Biochemist: The target is the bacterial regulatory protein TetR: MLAEIGEGVHSGSGRGRPRSEASQAAVLAATTELLKETSLRDLSIEAIARKAGVGKLTIYRWWPSKAYVALDAVMYSMRKNVVPPDTGSAERDFALHLRSVIRFYTGPVGRTFRQLLAEGQNDPEFGEVFLQRFLMPRREVIESIWKRGVDRGDIKSDLAMDTVLDLISGPMIFRLLTGHAPLSDAQADALIAGAFRGVGKEPARPTVKGKR

The starting nanobody, numbered sequentially along its chain: QVQLQESGGGLVQPGGSLRLSCAASGLTFRAYAMGWFRQAPGKEREFVAMIASGGPGTDYADSVKGRFTISRDNGKNTVYLQMDSLKPEDTAVYYCAAARRIPLSWGDLSEWDSWGQGTQVTVSS

Predicted complex (target, then binder):
């Protein structure tokens, strides 16, 4: 979607002023390309404006700062991975989801994500925007996995959803921020298996006949 | 969770003015782009105006440009639509809408996450 919008299919000369929608798409496409080569710290509104073919004031009409532009650019680059897995097993669904998320965050976008999270620590107003635009919608995706798991009996119903979702996602985020341990498909599976020893429904007990 | 409630509709003579309000709750209001849509009898719901979440950016449908002004008060979690020089063609139910992400196509209803119940505006000839 962003690539189609950002490609600028119009070539005619003498047209009126570009539509606001076309300008915004160009800004996000330019920002995405620049973030492949530079950090959020080094990103400049001037560079974005030049690459997008707009004035700096046009950018500031829609975004208060480069952090807001970068957030929206990241948001649109992530559209393809919206549908949660639905295999009939909450543990498998979470593992598949976590593998997909890890692949995304260990690529170029992962640097930008960490920098946006850090920006939220320095600017509480941006931190709220980041939560609402990025984190909450991503969390909503995995809420469906949790709900199906509780309904099926895969997940203990006495733990709060937010606790379970934090146990699922938190260790991956901690490793992403610190870099202290690897992130791979095998590590995603191990993290989920560990979490499910705490949140998964216990298997049926063996029959006891005067046991030990 | 997100609730939007419009008010300020009513009956007005051609050339008159109305100010619509939309009070928002259950959200971090400043993080949302806000919009107004309208639906006349027998017609599809159509875009009227939008205002950006962070900057002063606004945009309007051509049919209302110069007559309508959208604004927001982040302290009151409220978006407004000032409607001046009203015409009979402006008769419609007006809906408030909110989006977590900047819409790339304002008129695409699917890009708006939350909707109010609407308020009737009638411009009698």
């Amino acid at each position: 979607m962003l690539a189609e919008i950002g490609e600028g299919v119009h070539s005619g000369s003498g047209r009126g002023r570009p539509r606001s929608e076309a300008s915004q798409a160009a800004v996000l496409a330019a920002t995405t390309e620049l973030l492949k080569e530079t950090s959020l710290r080094d990103l400049s509104i001037e560079a974005i404006a030049r690459k997008a073919g707009v004035g700096k004031l046009t950018i500031y009409r829609w975004w208060p700062s480069k952090a807001y532009v970068a957030l929206d650019a990241v948001m649109y680059s992530m559209r393809k991975n919206v549908v949660p897995p639905d295999t009939g097993s909450a543990e498998r669904d979470f593992a598949l989801h976590l593998r997909s998320v890890i692949r995304f965050y260990t690529g170029p976008v992962g640097r930008t994500f960490r920098q946006l999270l850090a920006e939220g620590q320095n600017d509480p107003e941006f931190g709220e925007v980041f939560l609402q635009r990025f984190l909450m919608p991503r969390r909503e995706v995995i809420e469906s996995i949790w709900k199906r798991g509780v309904d099926r009996g895969d997940i203990k119903s006495d733990l709060a959803m937010d606790t379970v979702l934090d146990l699922i996602s938190g260790p991956m985020i901690f490793r992403l921020l610190t870099g202290h341990a690897p992130l791979s498909d095998a590590q995603a599976d191990a993290l989920i298996a560990g979490a499910f020893r705490g949140v998964g429904k216990e298997p049926a007990r063996p029959t006891v006949k005067g046991k030990r | 969770q997100v609730q939007l409630q419009e008010s300020g509709g009513g009956l007005v003579q051609p050339g008159g003015s109305l100010r619509l309000s939309c009070a928002a709750s259950g959200l971090t209001f400043r993080a949302y782009a806000m919009g107004w849509f309208r639906q006349a009898p027998g017609k599809e719901r159509e875009f009227v105006a939008m205002i950006a979440s962070g900057g002063p950016g606004t945009d309007y449908a051509d049919s209302v440009k110069g007559r309508f002004t959208i604004s927001r008060d982040n302290g009151k979690n409220t978006v407004y639509l000032q409607m001046d020089s009203l015409k009979p063609e402006d008769t419609a139910v007006y809906y408030c809408a909110a989006a977590r992400r900047i819409p790339l196509s304002w008129g695409d209803l699917s890009e708006w996450d939350s909707w109010g119940q609407g308020t009737q505006v009638t411009v009698s000839s």

Structural biologist: Every structure and change in binding here is computed, not measured.

Biochemist: Assume Gly54Arg is introduced in the binder's CDR2. Is binding predicted to drop?

Structural biologist: Yes, sharply. Gly54 only grazes target Pro64, and with arginine no reliable complex emerges. A long, charged side chain may suit this spot poorly.

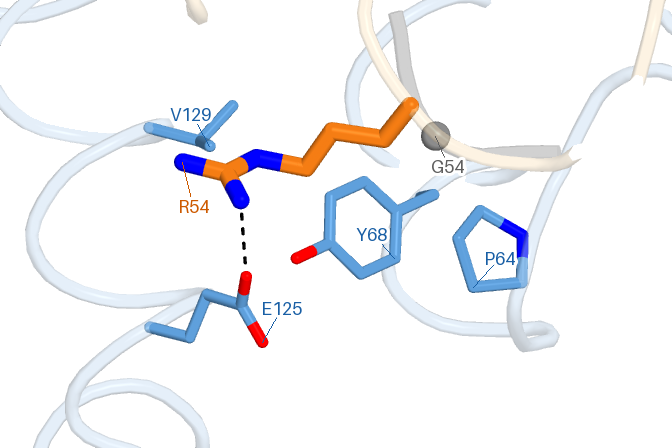
Gly54Arg near target Pro64 and Tyr68, with the old residue gray, the new one orange and the target's residues blue. Each close-up shows one of several predicted models, with close polar atoms joined by dashes; the discussion ignores those that don't recur across predictions.

Biochemist: How do Arg101Asp + Leu104Ile + Trp106Arg, in CDR3, affect the predicted favourability of binding?

Structural biologist: It falls steeply, and the pose becomes uncertain. In the baseline, Arg101 rests on target Met75, Leu104 on Ile5 and Tyr76, and Trp106 on Glu21, Gln24 and Trp62. Disturbing so much packing could explain it.

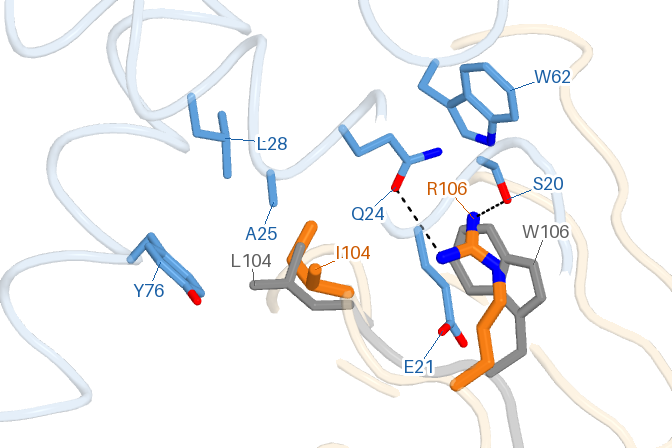
Trp106Arg and Leu104Ile near target Glu21, Gln24, Trp62 and Tyr76.

Biochemist: Is Met50Leu + Gly57Val expected to increase affinity?

Structural biologist: No, a large decrease is expected, with no dependable pose. Both edits affect CDR2's hold on one stretch of the target: Met50 lies against Trp62, and Gly57 hydrogen-bonds to Arg61, backbone to backbone.

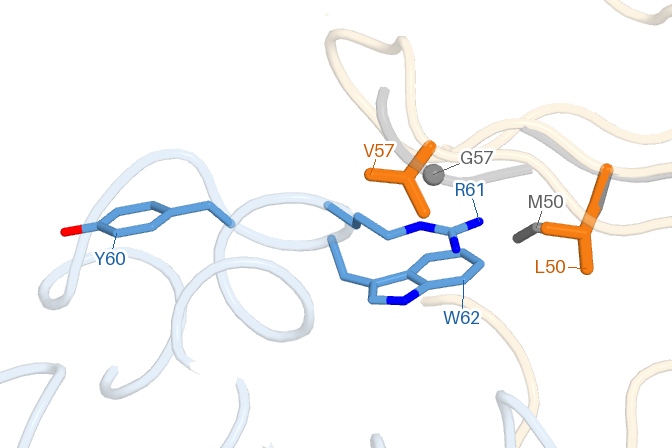
Gly57Val and Met50Leu overlaid on the baseline pose, by target Arg61 and Trp62.

Biochemist: Is predicted binding worse or better with Gly57Ala alone?

Structural biologist: Much worse. One added methyl leaves the binder without a convincing placement. Pairing with target Arg61 probably needs glycine's small size or its unusual backbone angles.

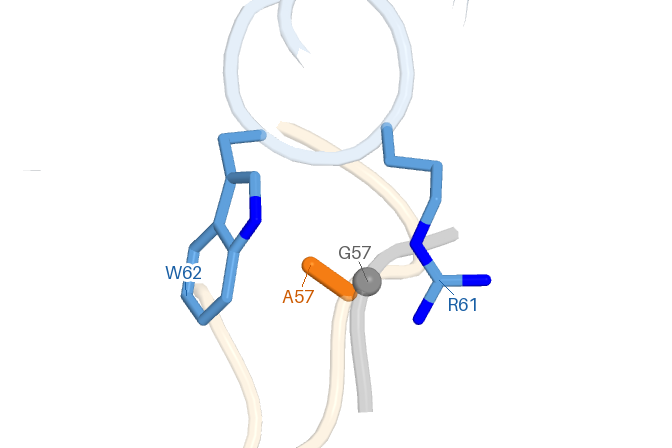
Gly57Ala beside target Arg61 and Trp62.

Biochemist: Suppose we introduce Trp106Tyr. Is binding predicted to drop?

Structural biologist: No, it's predicted to rise, making this the baseline. Tyrosine keeps the packing and backbone hydrogen bond with target Glu21, gives up Trp62, and hydrogen-bonds to Gln24. The smaller, polar-tipped ring may let the loops settle: binder Asp59 now bonds to target Ser20, Ile102 meets Asp72, and Leu104 reaches Leu28.

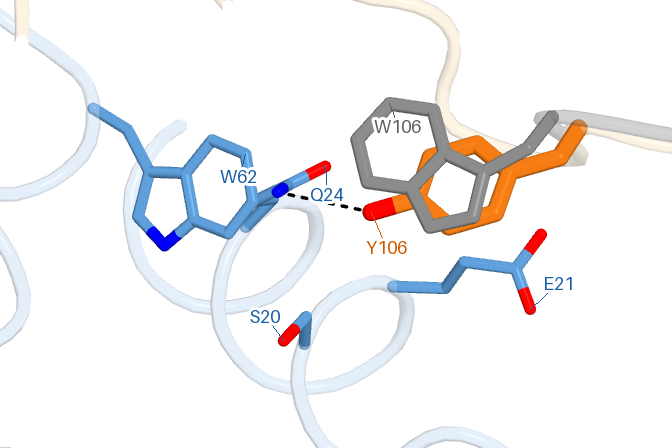
Trp106Tyr among target Ser20, Glu21, Gln24 and Trp62.

Biochemist: What do Gly54Asp + Thr58Ile + Leu104Lys do to the computed favourability of binding?

Structural biologist: It drops a long way, leaving no reliable pose. Thr58's backbone bonds to target Arg61, while Leu104 nestles among target Gln24, Ala25, Leu28 and Tyr76. Lysine's charge plausibly suits that largely nonpolar patch badly, though the other edits may contribute.

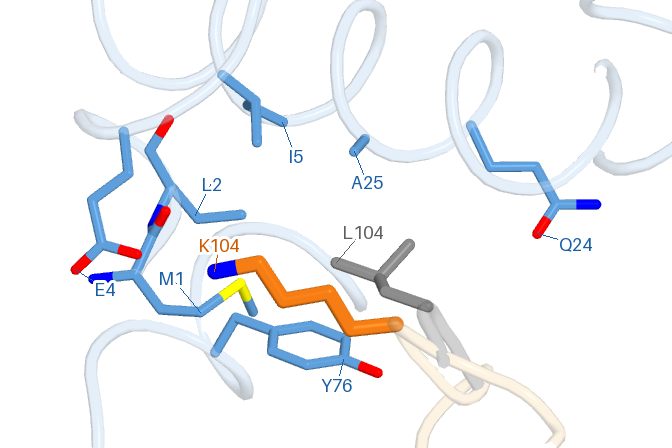
Leu104Lys overlaid on the baseline pose, near target Gln24, Ala25 and Tyr76.

Biochemist: Is Leu104Ile by itself expected to increase affinity?

Structural biologist: No, a large decrease is expected, and the placement is uncertain. Leucine both packs against target Tyr76 and bonds to it through the backbone. Isoleucine is equally greasy but branches closer to the backbone, so shape seems to matter here.

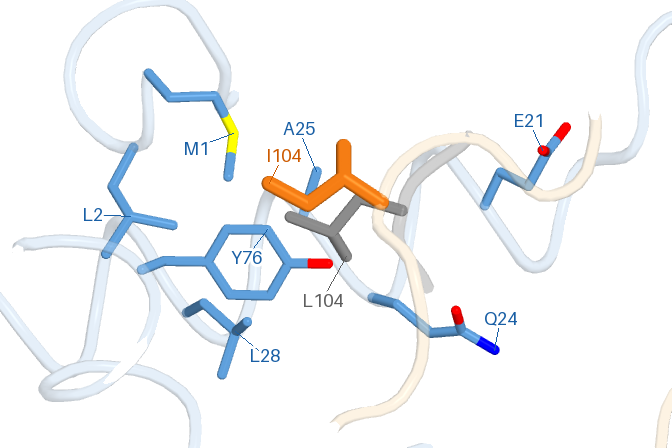
Leu104Ile overlaid on the baseline pose, near target Ala25, Leu28 and Tyr76.

Biochemist: Is modelled binding worse or better with Leu104Gly + Tyr106Ser + Asp113Arg?

Structural biologist: Far worse, with no trustworthy complex. These CDR3 edits remove the leucine and the ring that lie along the target's helix around Gln24, and reverse a charge paired with target Lys80. Any of them could be costly.

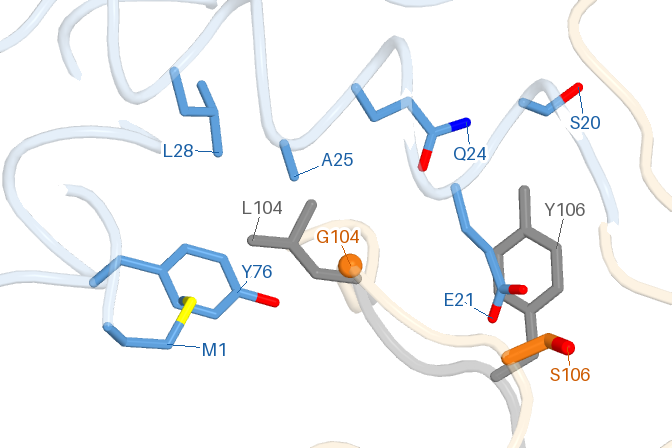
Leu104Gly and Tyr106Ser overlaid on the baseline pose, along target Glu21, Gln24 and Leu28.

Biochemist: Assume Ala31Val + Gly54Trp + Gly107Ser. Is binding predicted to drop?

Structural biologist: No, it's predicted to rise, and all three enter the baseline. Where glycine barely reached, Trp54 packs against target Trp62, Trp63 and Pro64. In CDR1, Val31 keeps target Val129, adds Gln132 and bonds to Arg133 through its backbone. Ser107 just brushes target Glu21, while binder Thr28 loses target Glu128. The new aromatic packing is an attractive explanation, but it isn't tested alone.

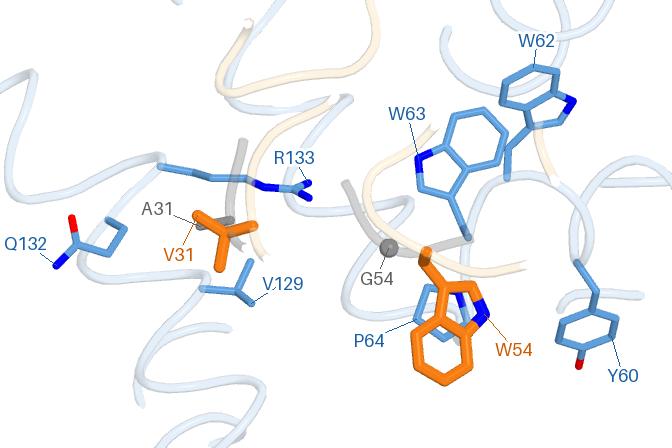
Gly54Trp and Ala31Val near target Trp62, Trp63, Pro64, Val129 and Arg133.

Biochemist: How is predicted favourability affected by Ser53Tyr + Tyr106Ala?

Structural biologist: It goes down heavily, and no pose is convincing. Ser53 hydrogen-bonds to target Arg133, where tyrosine may be too bulky. Alanine at 106 cannot reproduce the ring's packing on target Pro18 and Glu21 or its bond to Gln24.

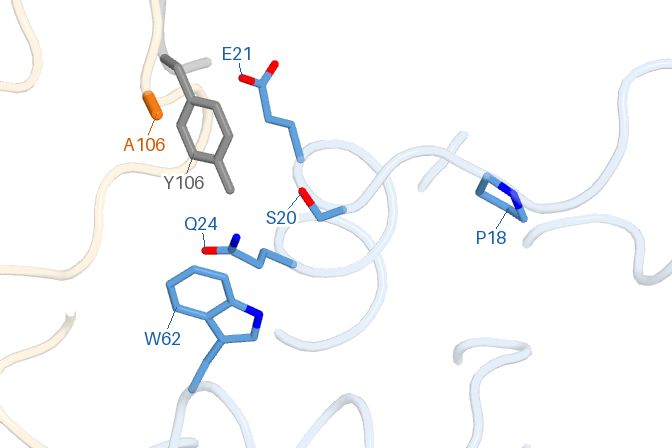
Tyr106Ala near target Pro18, Glu21 and Gln24.

Biochemist: Should we expect higher affinity from Pro56Ser + Arg101Lys + Ser105Pro?

Structural biologist: No, much lower affinity is expected. Ser56 trades proline's packing on target Arg61 for a backbone bond. Lys101 loses arginine's contacts with target Met75 and Tyr76 yet keeps a positive charge near Arg79. Position 105 still only skims target Glu21, and Leu104 slips off target Leu28. Lost packing with lingering repulsion may be responsible.

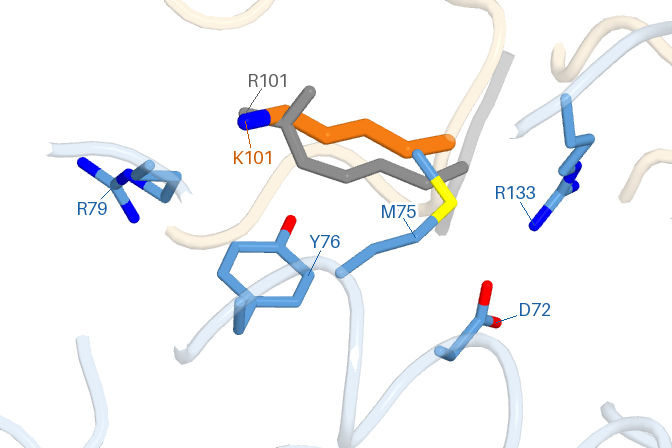
Arg101Lys near target Met75, Tyr76 and Arg79.

Biochemist: Is predicted binding worse or better with Asp59Phe + Arg100Thr + Tyr106Asp?

Structural biologist: Far worse, without a credible pose. The edits remove Asp59's hydrogen bond to target Ser20 and Arg100's salt bridge to target Glu140. Aspartate at 106 could also repel target Glu21.

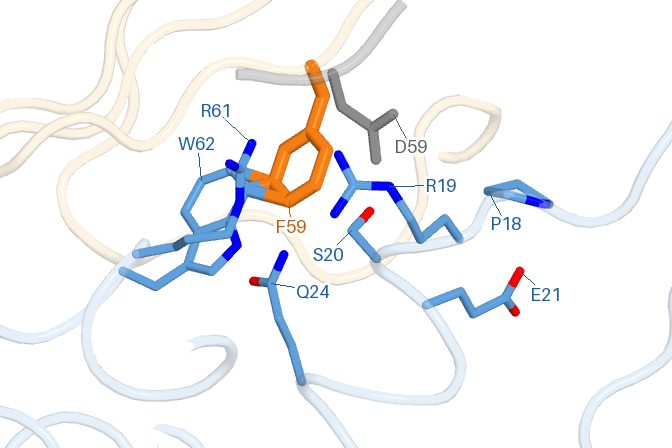
Asp59Phe near target Pro18, Ser20 and Trp62.

Biochemist: With Pro103Asp + Leu104Ile, is binding predicted to drop?

Structural biologist: Yes, greatly. Proline hardly touches the target, whereas Asp103 gains a backbone bond to target Gln24 and a salt bridge to Arg133, but sits near negatively charged Asp72. Ile104 keeps leucine's packing partners but loses the backbone bond to target Tyr76. That edit already fares badly alone, so the aspartate's share is unclear.

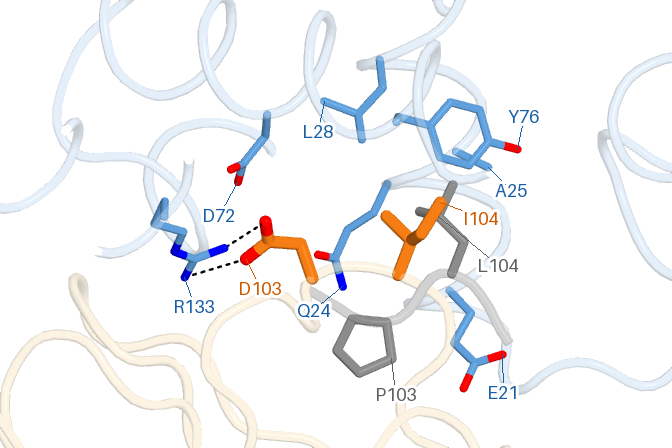
Leu104Ile and Pro103Asp among target Gln24, Asp72, Tyr76 and Arg133.

Biochemist: How does computed favourability respond to Arg30Lys + Gly55Ser + Pro103Ala?

Structural biologist: It falls sharply, and the pose is unreliable. The original residues only graze the target, near Glu125, Arg61 and Gln24 respectively, so the contacts don't explain this. Replacing glycine or proline may alter loop shape.

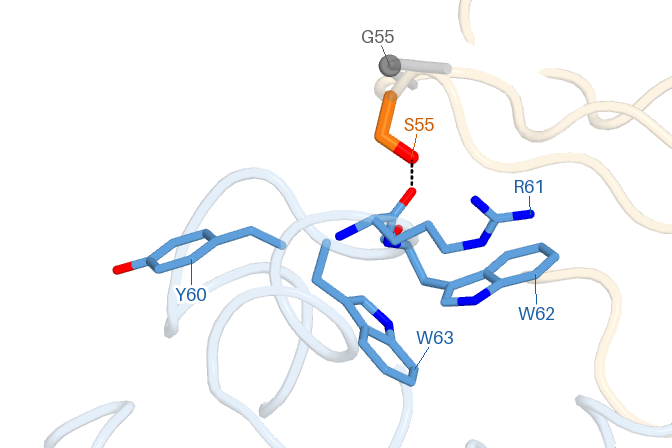
Gly55Ser near target Arg61 and Trp62.

Biochemist: Is Val31Ala + Gly57Arg + Asp59Glu expected to increase affinity?

Structural biologist: No, a large decrease is expected, with no clear placement. The edits trim the side chain against target Val129 and lengthen the one bonded to Ser20. Losing Gly57 beside target Arg61 may suffice, since even alanine is poorly tolerated there.

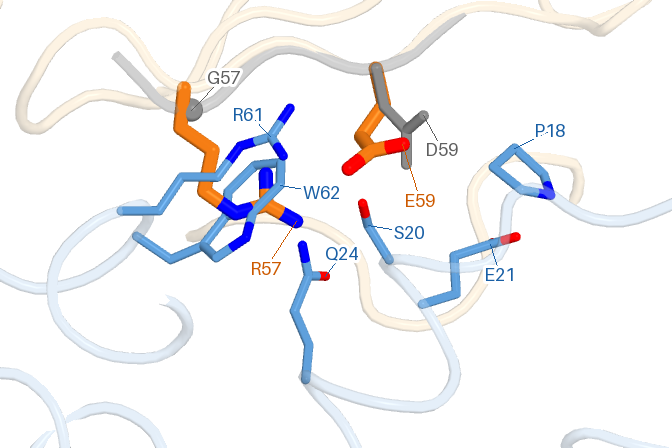
Asp59Glu and Gly57Arg overlaid on the baseline pose, near target Ser20 and Arg61.

Biochemist: Is modelled binding worse or better with Ile102Val + Leu104Asn?

Structural biologist: Much worse, and no dependable complex forms. Ile102 packs against target Gln24, Trp62 and Trp63, and Leu104 against Leu28 and Tyr76. Shortening one and making the other polar probably weakens CDR3's hydrophobic grip.

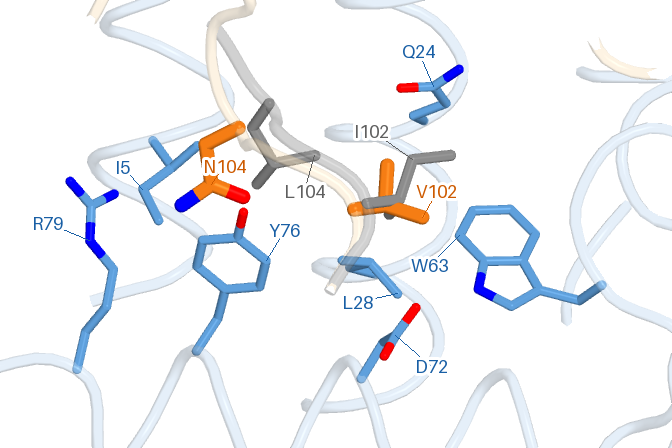
Leu104Asn and Ile102Val overlaid on the baseline pose, near target Leu28, Trp63 and Tyr76.

Biochemist: Assume Arg101Gln + Pro103Val. Is binding predicted to drop?

Structural biologist: No, it's predicted to rise, so both join the baseline. Gln101 gives up arginine's close contacts with target Met75 and Tyr76 but, unlike lysine, removes the positive charge beside Arg79. Val103, like proline, barely meets target Gln24. Binder Ile102 exchanges target Trp62 for Leu28 and Asp72, and Trp54 reaches target Val129. Relieved repulsion and repacking could both help, though the edits aren't separated.

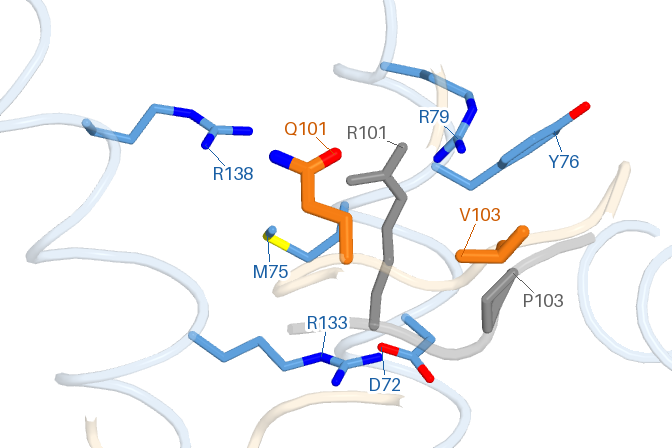
Arg101Gln and Pro103Val near target Met75, Tyr76 and Arg79.

Biochemist: How is predicted favourability affected by Ala52Thr + Pro56Ile + Asp59Lys?

Structural biologist: It goes down substantially. Thr52 and Ile56 still pack on target Trp62 and Arg61 respectively, but Lys59 loses aspartate's hold on target Ser20. Backbone bonds from binder Val31 to target Arg133 and from Thr58 to Arg61 also vanish, suggesting the loops shift.

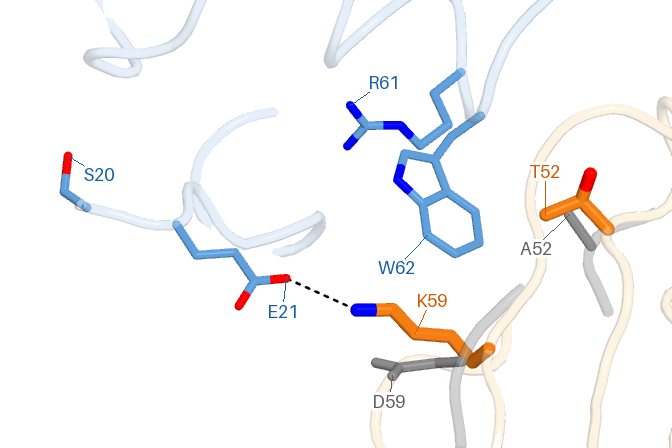
Asp59Lys and Ala52Thr near target Ser20, Arg61 and Trp62.

Biochemist: Which design comes out best overall?

Structural biologist: The one carrying Ala31Val + Gly54Trp + Arg101Gln + Pro103Val + Trp106Tyr + Gly107Ser. It is predicted to bind far better than the start, with a confidently modelled interface.

Its sequence: QVQLQESGGGLVQPGGSLRLSCAASGLTFRVYAMGWFRQAPGKEREFVAMIASWGPGTDYADSVKGRFTISRDNGKNTVYLQMDSLKPEDTAVYYCAAARQIVLSYSDLSEWDSWGQGTQVTVSS

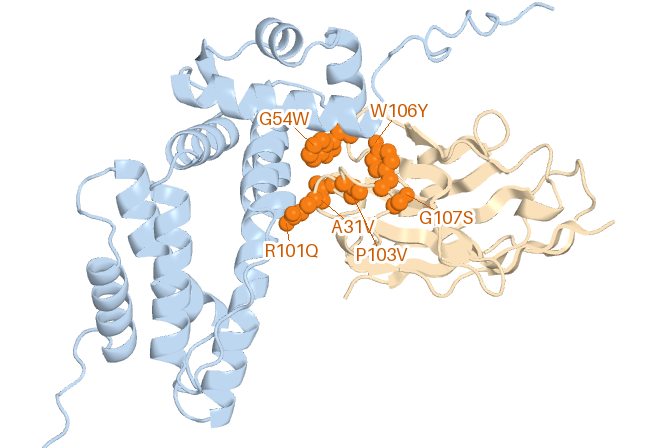
The final complex, with the target pale blue, the binder pale orange and side chains that differ from the start as orange spheres.

Biochemist: What does this target want from a binder?

Structural biologist: In CDR3, the predictions favor hydrophobic Ile102 and Leu104 against the target's Leu28 region, with leucine's particular shape at 104. They favor tyrosine at 106 beside target Glu21 and Gln24, Arg100 paired with target Glu140, and probably a neutral residue at 101, near target Arg79.

In CDR2, they favor glycine at 57 for backbone pairing with target Arg61, and Met50 and Ala52 against target Trp62. The best design also fills the space by target Trp63 and Pro64 with Trp54, and keeps short polar side chains at 53 and 59 for target Arg133 and Ser20. From CDR1, Val31 packs on target Val129 and Gln132.

The predictions argue against arginine at 54, any side chain at 57, and even isoleucine at 104. Polar residues at 104 and loss of the ring at 106 also look unfavourable, although that evidence comes only from combined edits.